Engineer: The target is a DUF1652 domain-containing protein from Pseudomonas, and the binder is a 64-residue minibinder. All structures and all verdicts on binding here are computed; none has been measured in a laboratory.
Target sequence: MRNRVERMSLCSYVQAFFPMNFDVTLDRSDVNPDHRVLTVRDAVTHNTAVYEGPLLAIIDICSMGDIAARMCSQLAEQATGPRKSHLEMRQRA
Starting binder sequence: SAREEIRRILRKILLELEGGGDLVVLKEAVERLEDIIKRYGIDNEILRRIIEAFKEIIEEAEEQ

Here is the predicted structure of the unmutated complex.
Amino acid sequence: MRNRVERMSLCSYVQAFFPMNFDVTLDRSDVNPDHRVLTVRDAVTHNTAVYEGPLLAIIDICSMGDIAARMCSQLAEQATGPRKSHLEMRQRA
Amino acid sequence: SAREEIRRILRKILLELEGGGDLVVLKEAVERLEDIIKRYGIDNEILRRIIEAFKEIIEEAEEQ
């Protein structure tokens, strides 16, 4: 009972940093028990980003926000491929 | 600051849940978060979604 609630609470918390159409999973690291493996998958494109790091970084709203921003940027780059600058204009230096 | 207090409360809640937290502790912490948000006029969508998720957990636990 408690373990199911705990797992759901952490995933729900982490999900809040991502769009609702992203599949979020949070697993324990087999290598380091203080680490978690955060996997985020864009359900539309099937692209995936993975972060492994300390639980303490994930439960800190500030560092989790930074983690989520980086992961979303990764997924956005994968989704558009090498031609995303084509849509943004030609003025990039 | 309000942001630091929110950060500390969330960290405490999440650590407590990881260690098998008490429903009473969770309910008190959510009430405290909402009070801080209302008192300081905080408008943060991520924080709102987190609080909503905690409330859903409380509702599920109360059904049992």
The first candidate carries one substitution, E16I, in the binder's first helix. How does it fare?

Analyst: It is superior by the score, so E16I enters the template. The contacts don't explain why: neither E16 nor I16 has a steady contact with the target.

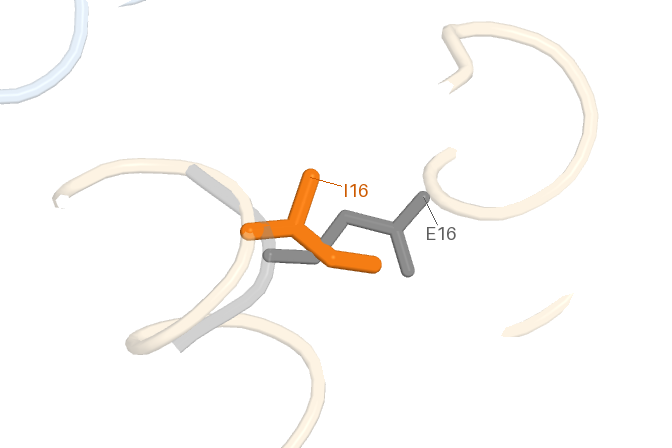
Close-up of E16I, with the old side chain in gray, the new one in orange and the target's residues in blue, though none is close enough to be drawn. Each close-up shows one of several predicted models, with close polar atoms joined by dashes; the text follows the consensus of the predictions, so the two can differ.

Engineer: Next, three substitutions together: L10H and E18V in the first helix, and G20V in the loop after it. What happens?

Analyst: Predicted affinity falls sharply, and the template stays as it was. There, L10 rests against the target's I61, E18 pairs its charge with the target's R36 while lying along the target's L10 and L55, and G20 makes only light contact with the target's E6. The candidate yields no pose reliable enough to read. Losing the negative charge opposite R36 may contribute, but the three changes can't be separated.

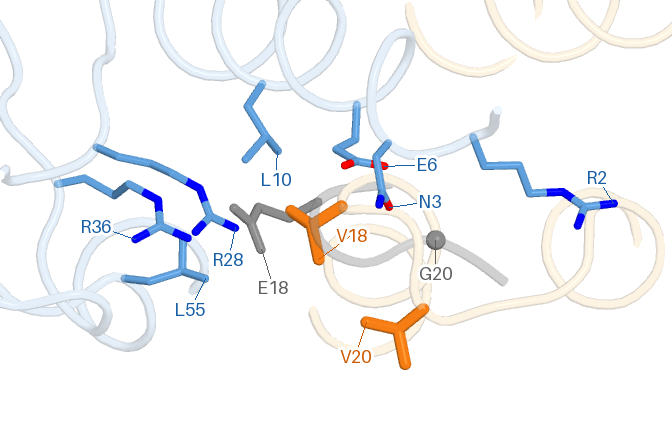
Close-up of E18V and G20V, the variant laid onto the earlier design's pose, with target residues including E6, L10, R36 and L55.

Engineer: What about R49K, in the third helix?

Analyst: Predicted binding is improved, and K49 joins I16 in the template. Both R49 and K49 sit against the target's A16, and both are positively charged. Nothing in the contacts accounts for the gain.

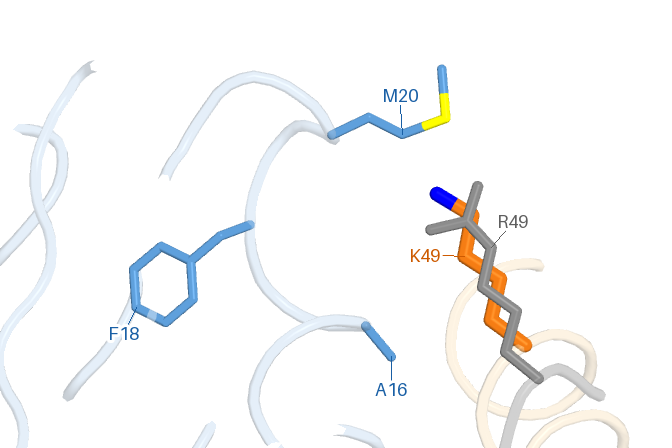
Close-up of R49K, with the target's A16, F18 and M20.

Engineer: Now G21W, a large aromatic side chain in the loop between the first two helices. Does the template change?

Analyst: No, this candidate is far inferior by the score. G21 shares a backbone-to-backbone hydrogen bond with the target's V5. W21 loses it and lies against V5 and E6 instead, while the whole pose shifts. The binder's L17 gives up its backbone bond and its packing at the target's M8, settling against S9, and E18 loses its contact with the target's L10. The likely reason is size: tryptophan is far bulkier than glycine.

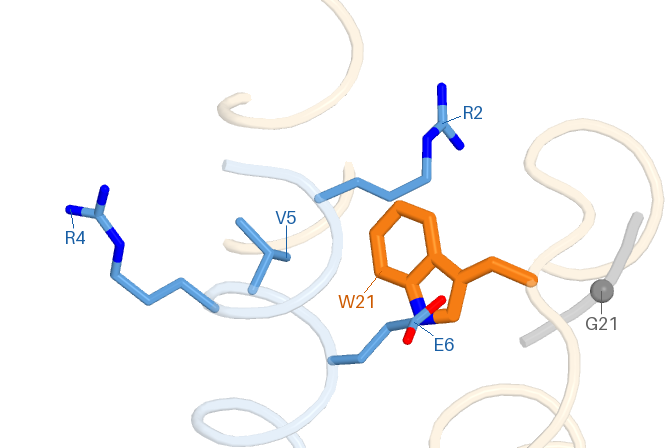
Close-up of G21W, with the target's R2, R4, V5 and E6.

Engineer: And G20H, one position earlier in the same loop?

Analyst: Predicted affinity drops steeply, and the template stands. G20 only grazes the target's V5, E6 and R7, and with H20 the model gives no trustworthy pose. A plausible inference is that this spot, close to the target, has little room for a larger side chain.

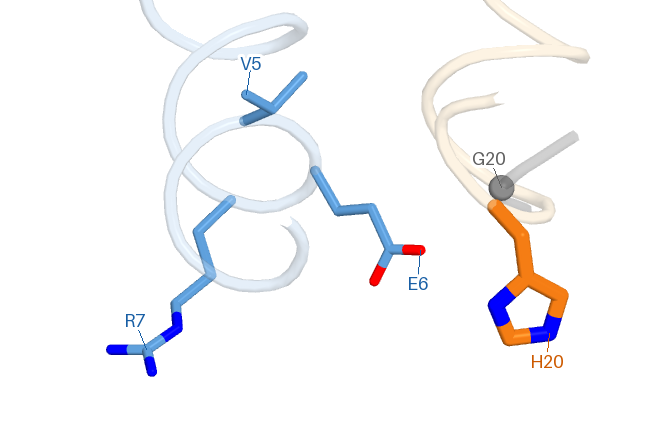
Close-up of G20H, with the target's V5, E6 and R7.

Engineer: The next candidate combines E18Q in the first helix, G21D in the loop and A53G in the third helix. Where does it land?

Analyst: Well below the template, which is kept; predicted binding is greatly reduced. Q18 still lies along the target's L10 and L55, but being neutral it can't form the salt bridges E18 makes with R28 and R36. D21 lacks the backbone bond to V5, G53 loses a light touch on S12, and the binder's L17 no longer packs at M8. How much each substitution costs can't be told from this set.

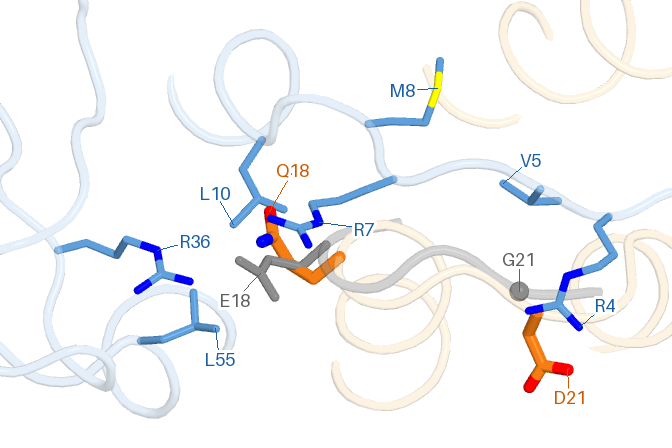
Close-up of E18Q and G21D, with target residues including V5, L10, R36 and L55.

Engineer: Then take position 18 alone, with E18K. What does that do?

Analyst: It makes the candidate far inferior by the score, so E18 remains. Here the loss belongs to a single substitution. E18 bridges to the target's R28 and R36, and K18 would bring a positive charge towards two others, so repulsion is the likely reason. No dependable pose is available to show where K18 goes.

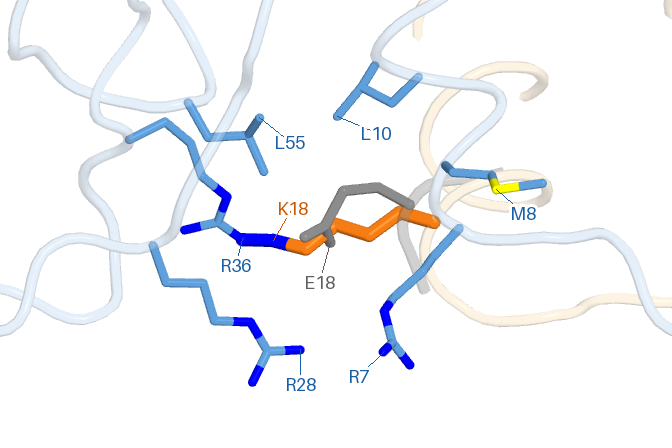
Close-up of E18K, with target residues including R28, R36, L10 and L55.

Engineer: What of L14I in the first helix, D22E in the loop and A61R near the end of the third helix, all together?

Analyst: Predicted affinity falls heavily, and none of the three is adopted. L14 nestles among the target's L10, Y13 and I59, D22 lightly touches N3 and R4, and A61 brushes V5. The candidate's own contacts can't be read with any confidence. L14I stays hydrophobic and D22E stays acidic, whereas A61R adds bulk and charge, but the result doesn't show which one matters.

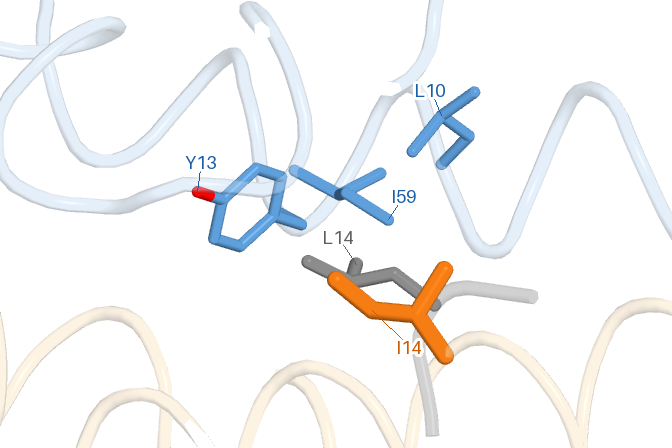
Close-up of L14I, with the target's L10, Y13 and I59.

Engineer: Next is I57Q, a polar side chain in the third helix. Better or worse than the template?

Analyst: Worse: predicted binding is clearly reduced, though not drastically, and I57 stays. Both I57 and Q57 rest against the target's M8, but the binder's L14 loses its contact with the target's L10, and L17 its packing at M8. Polar glutamine probably suits the sulfur-containing but largely hydrophobic M8 less well than isoleucine does.

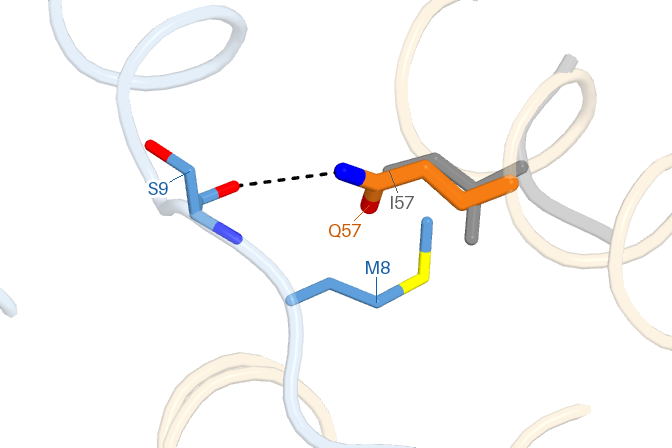
Close-up of I57Q, with the target's M8 and S9.

Engineer: Try L17I and E18I, neighbors in the first helix, with A53V in the third. What is the verdict?

Analyst: Predicted affinity falls, by a moderate margin, and the template is unchanged. I17 loses the backbone bond and packing that L17 has at the target's M8, keeping only light touches on E6, R7 and S9. I18 still covers the target's L10 and L55 but, uncharged, drops the bridges to R28 and R36. V53, by contrast, sits more firmly on S12 than A53 does. That contact doesn't offset the rest, and the separate effects remain unknown.

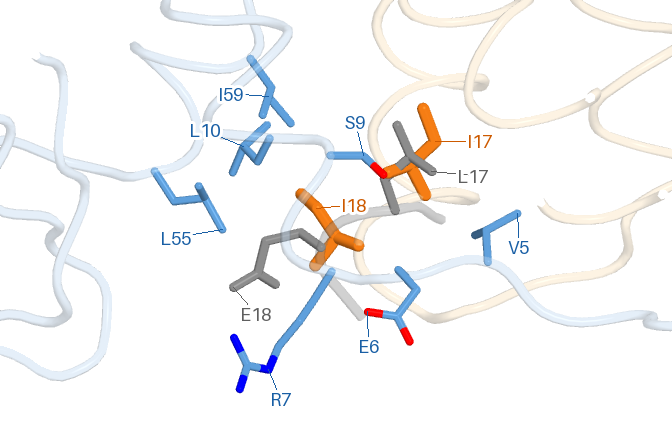
Close-up of E18I and L17I, with target residues including E6, R7, L10 and L55.

Engineer: Another triple: L17S in the first helix, G21A in the loop and L23Q at the start of the second helix. How does it compare?

Analyst: It is far inferior by the score, and the template holds. S17 merely touches the target's E6, A21 loses the backbone bond to V5, and Q23 loses both its backbone bond to N3 and its packing on N3, R4 and V5. The pose shifts, bringing the binder's F54 onto S9 and Y13 and its E60 into a salt bridge with R4, while R7 leaves C62 and L26 leaves V5. Swapping two leucines for polar residues probably weakens the hydrophobic contact, though G21A can't be excluded as a cause.

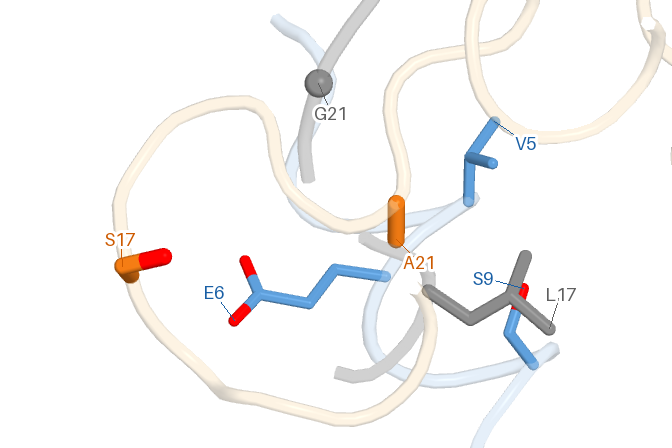
Close-up of L17S and G21A, the old binder laid onto the new pose, with the target's V5, E6 and S9.

Engineer: How about L26R alone, in the second helix?

Analyst: Predicted binding is severely reduced, so L26 is retained. It rests against the target's V5, a hydrophobic residue that offers nothing to balance arginine's charge, which may be why the change is so costly. The model settles on no clear position for R26.

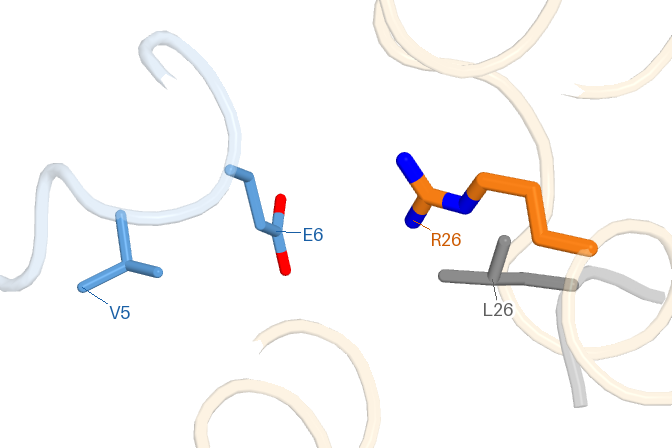
Close-up of L26R, with the target's V5 and E6.

Engineer: Now R11Y and L17F in the first helix, with I57D in the third. What do the predictions say?

Analyst: Predicted affinity falls a long way, and the template is kept. Most local contacts survive: Y11 reaches the target's L56 as well as I59, F17 keeps L17's backbone bond and packing at M8, and D57 still lies against M8. The binder's R7 does lose its packing on C62. An acidic group beside M8 is a reasonable suspect, but the combination proves nothing about it alone.

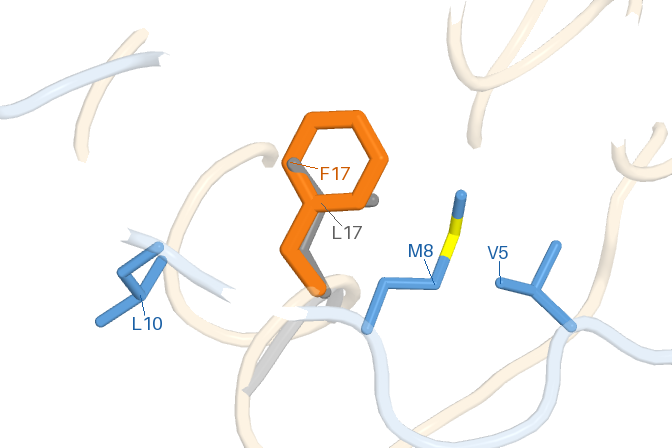
Close-up of L17F, with the target's V5, M8 and L10.

Engineer: E18K returns here, joined by L23A and L26M in the second helix. Does the company change anything?

Analyst: Not for the better: the candidate is far inferior by the score, and the template stays. E18K alone already causes a loss of this size, probably through its reversed charge near R28 and R36, so L23A and L26M can't be judged. In the template, L23 bonds to N3 through its backbone and packs on N3, R4 and V5, and L26 covers V5. The candidate's pose is too uncertain to show what replaces those contacts.

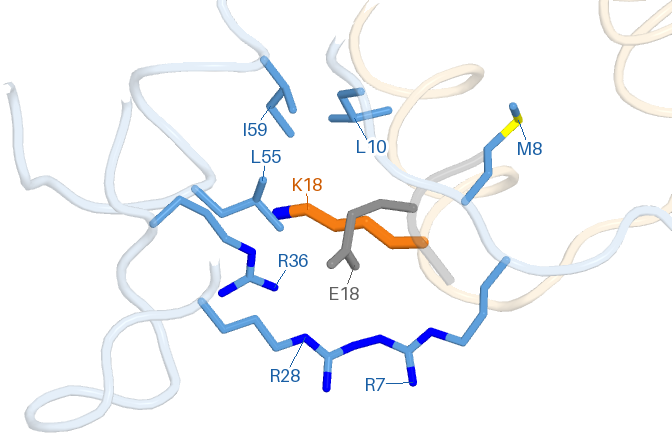
Close-up of E18K, the variant laid onto the earlier design's pose, with target residues including R28, R36, L10 and L55.

Engineer: What about L10V, L23V and A53S, one in each helix?

Analyst: Predicted binding is essentially unchanged, so the template isn't replaced. V10 swaps L10's packing on the target's I61 for light touches on Y13, I59 and I61. V23 keeps the backbone bond and packing at N3 but loses R4 and V5, and S53 grazes S12 much as A53 does. All three side chains stay small or hydrophobic, which may be why the set is tolerated.

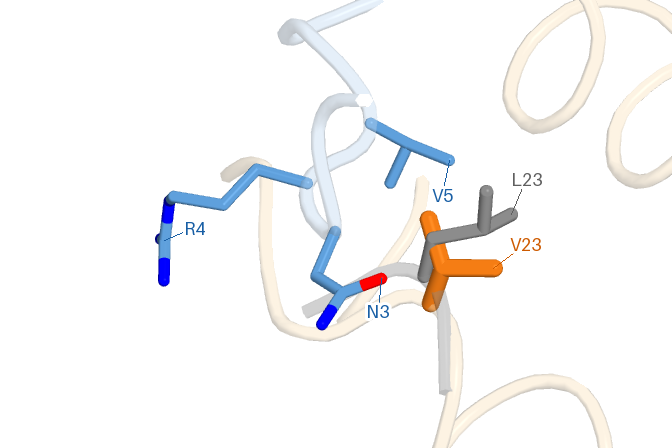
Close-up of L23V, with the target's N3, R4 and V5.

Engineer: And L17M in the first helix with G21N and D22W in the loop?

Analyst: This one is far inferior by the score, and nothing is carried forward. At stake are L17's backbone bond and packing at M8, G21's backbone bond to V5 and D22's light contact with N3 and R4. With no believable pose, their fate is unknown. Bulky W22 in place of a small acid may be part of the problem, but the blame can't be divided.

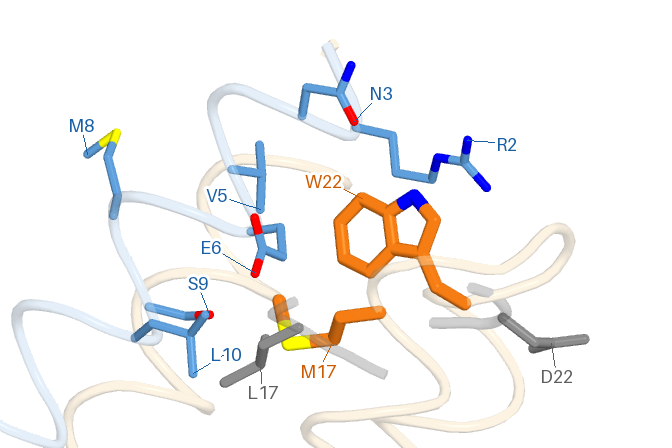
Close-up of L17M and D22W, with target residues including N3, V5, E6 and M8.

Engineer: Next, three valines: L10V in the first helix, with I46V and A53V in the third. What is the outcome?

Analyst: Predicted affinity rises, and all three valines enter the template. V10 touches the target's Y13, I59 and I61 only lightly, V46 still packs on F17, and V53 gains firmer contact with S12 than A53 has. Against that, E18 loses its bridge to R28, and I50 its contact with F17. The extra contact at S12 may help, but the gain belongs to the set.

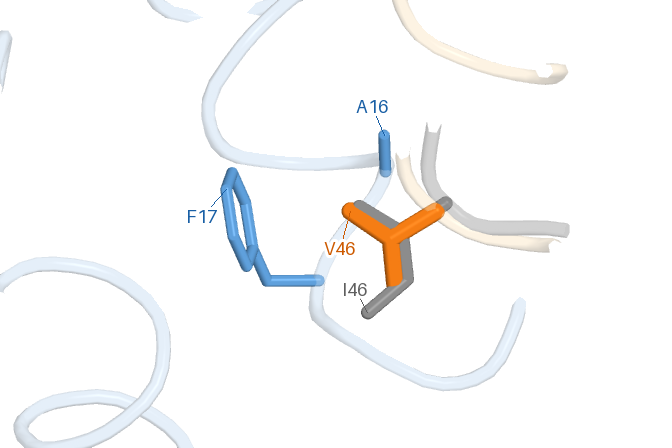
Close-up of I46V, with the target's A16 and F17.

Engineer: Which design is best overall, then?

Analyst: The current template, with E16I, R49K, L10V, I46V and A53V. It is far superior to the starting design by the score.
Final binder sequence: SAREEIRRIVRKILLILEGGGDLVVLKEAVERLEDIIKRYGIDNEVLRKIIEVFKEIIEEAEEQ

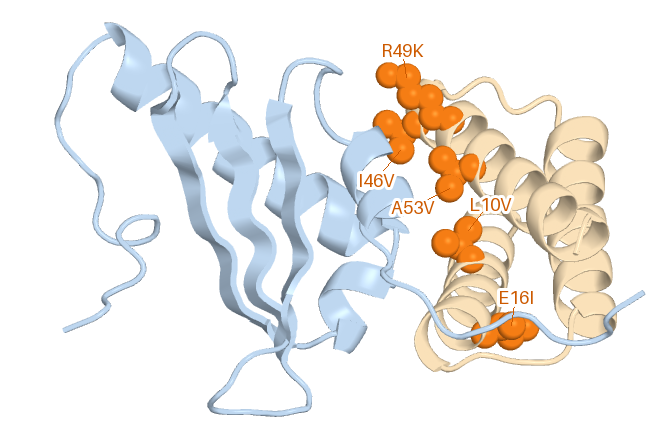
The whole final complex, target in pale blue and binder in pale orange, with the side chains that differ from the start as orange spheres.

Engineer: So what does this target want from a binder?

Analyst: The predictions favor an acid at position 18, facing the target's R36 and R7 and lying along its L10 and L55. Lysine there fails even alone, and neutral replacements appear only in losing sets. They favor glycine at 20 and 21, where the binder passes close to V5 and E6: H20 and W21 each fail alone.

Hydrophobic side chains suit L26 against V5 and I57 against M8, since arginine at 26 and glutamine at 57 each do harm alone. L17 at M8 and L14 among L10, Y13 and I59 look worth keeping, but their replacements were only tried in losing sets. Position 23 seems to accept valine as well as leucine. In the third helix, K49 is favored beside A16, while valines at 46 and 53 meet F17 and S12 in the best design, their separate worth unproven. The binder's R7, which pairs with D60 and packs on C62, is never varied, so its importance is only inferred.

Above all, avoid a positive charge at 18, bulk in the glycine loop, and charged or polar groups against V5 and M8. The gain from I16 remains unexplained by any contact.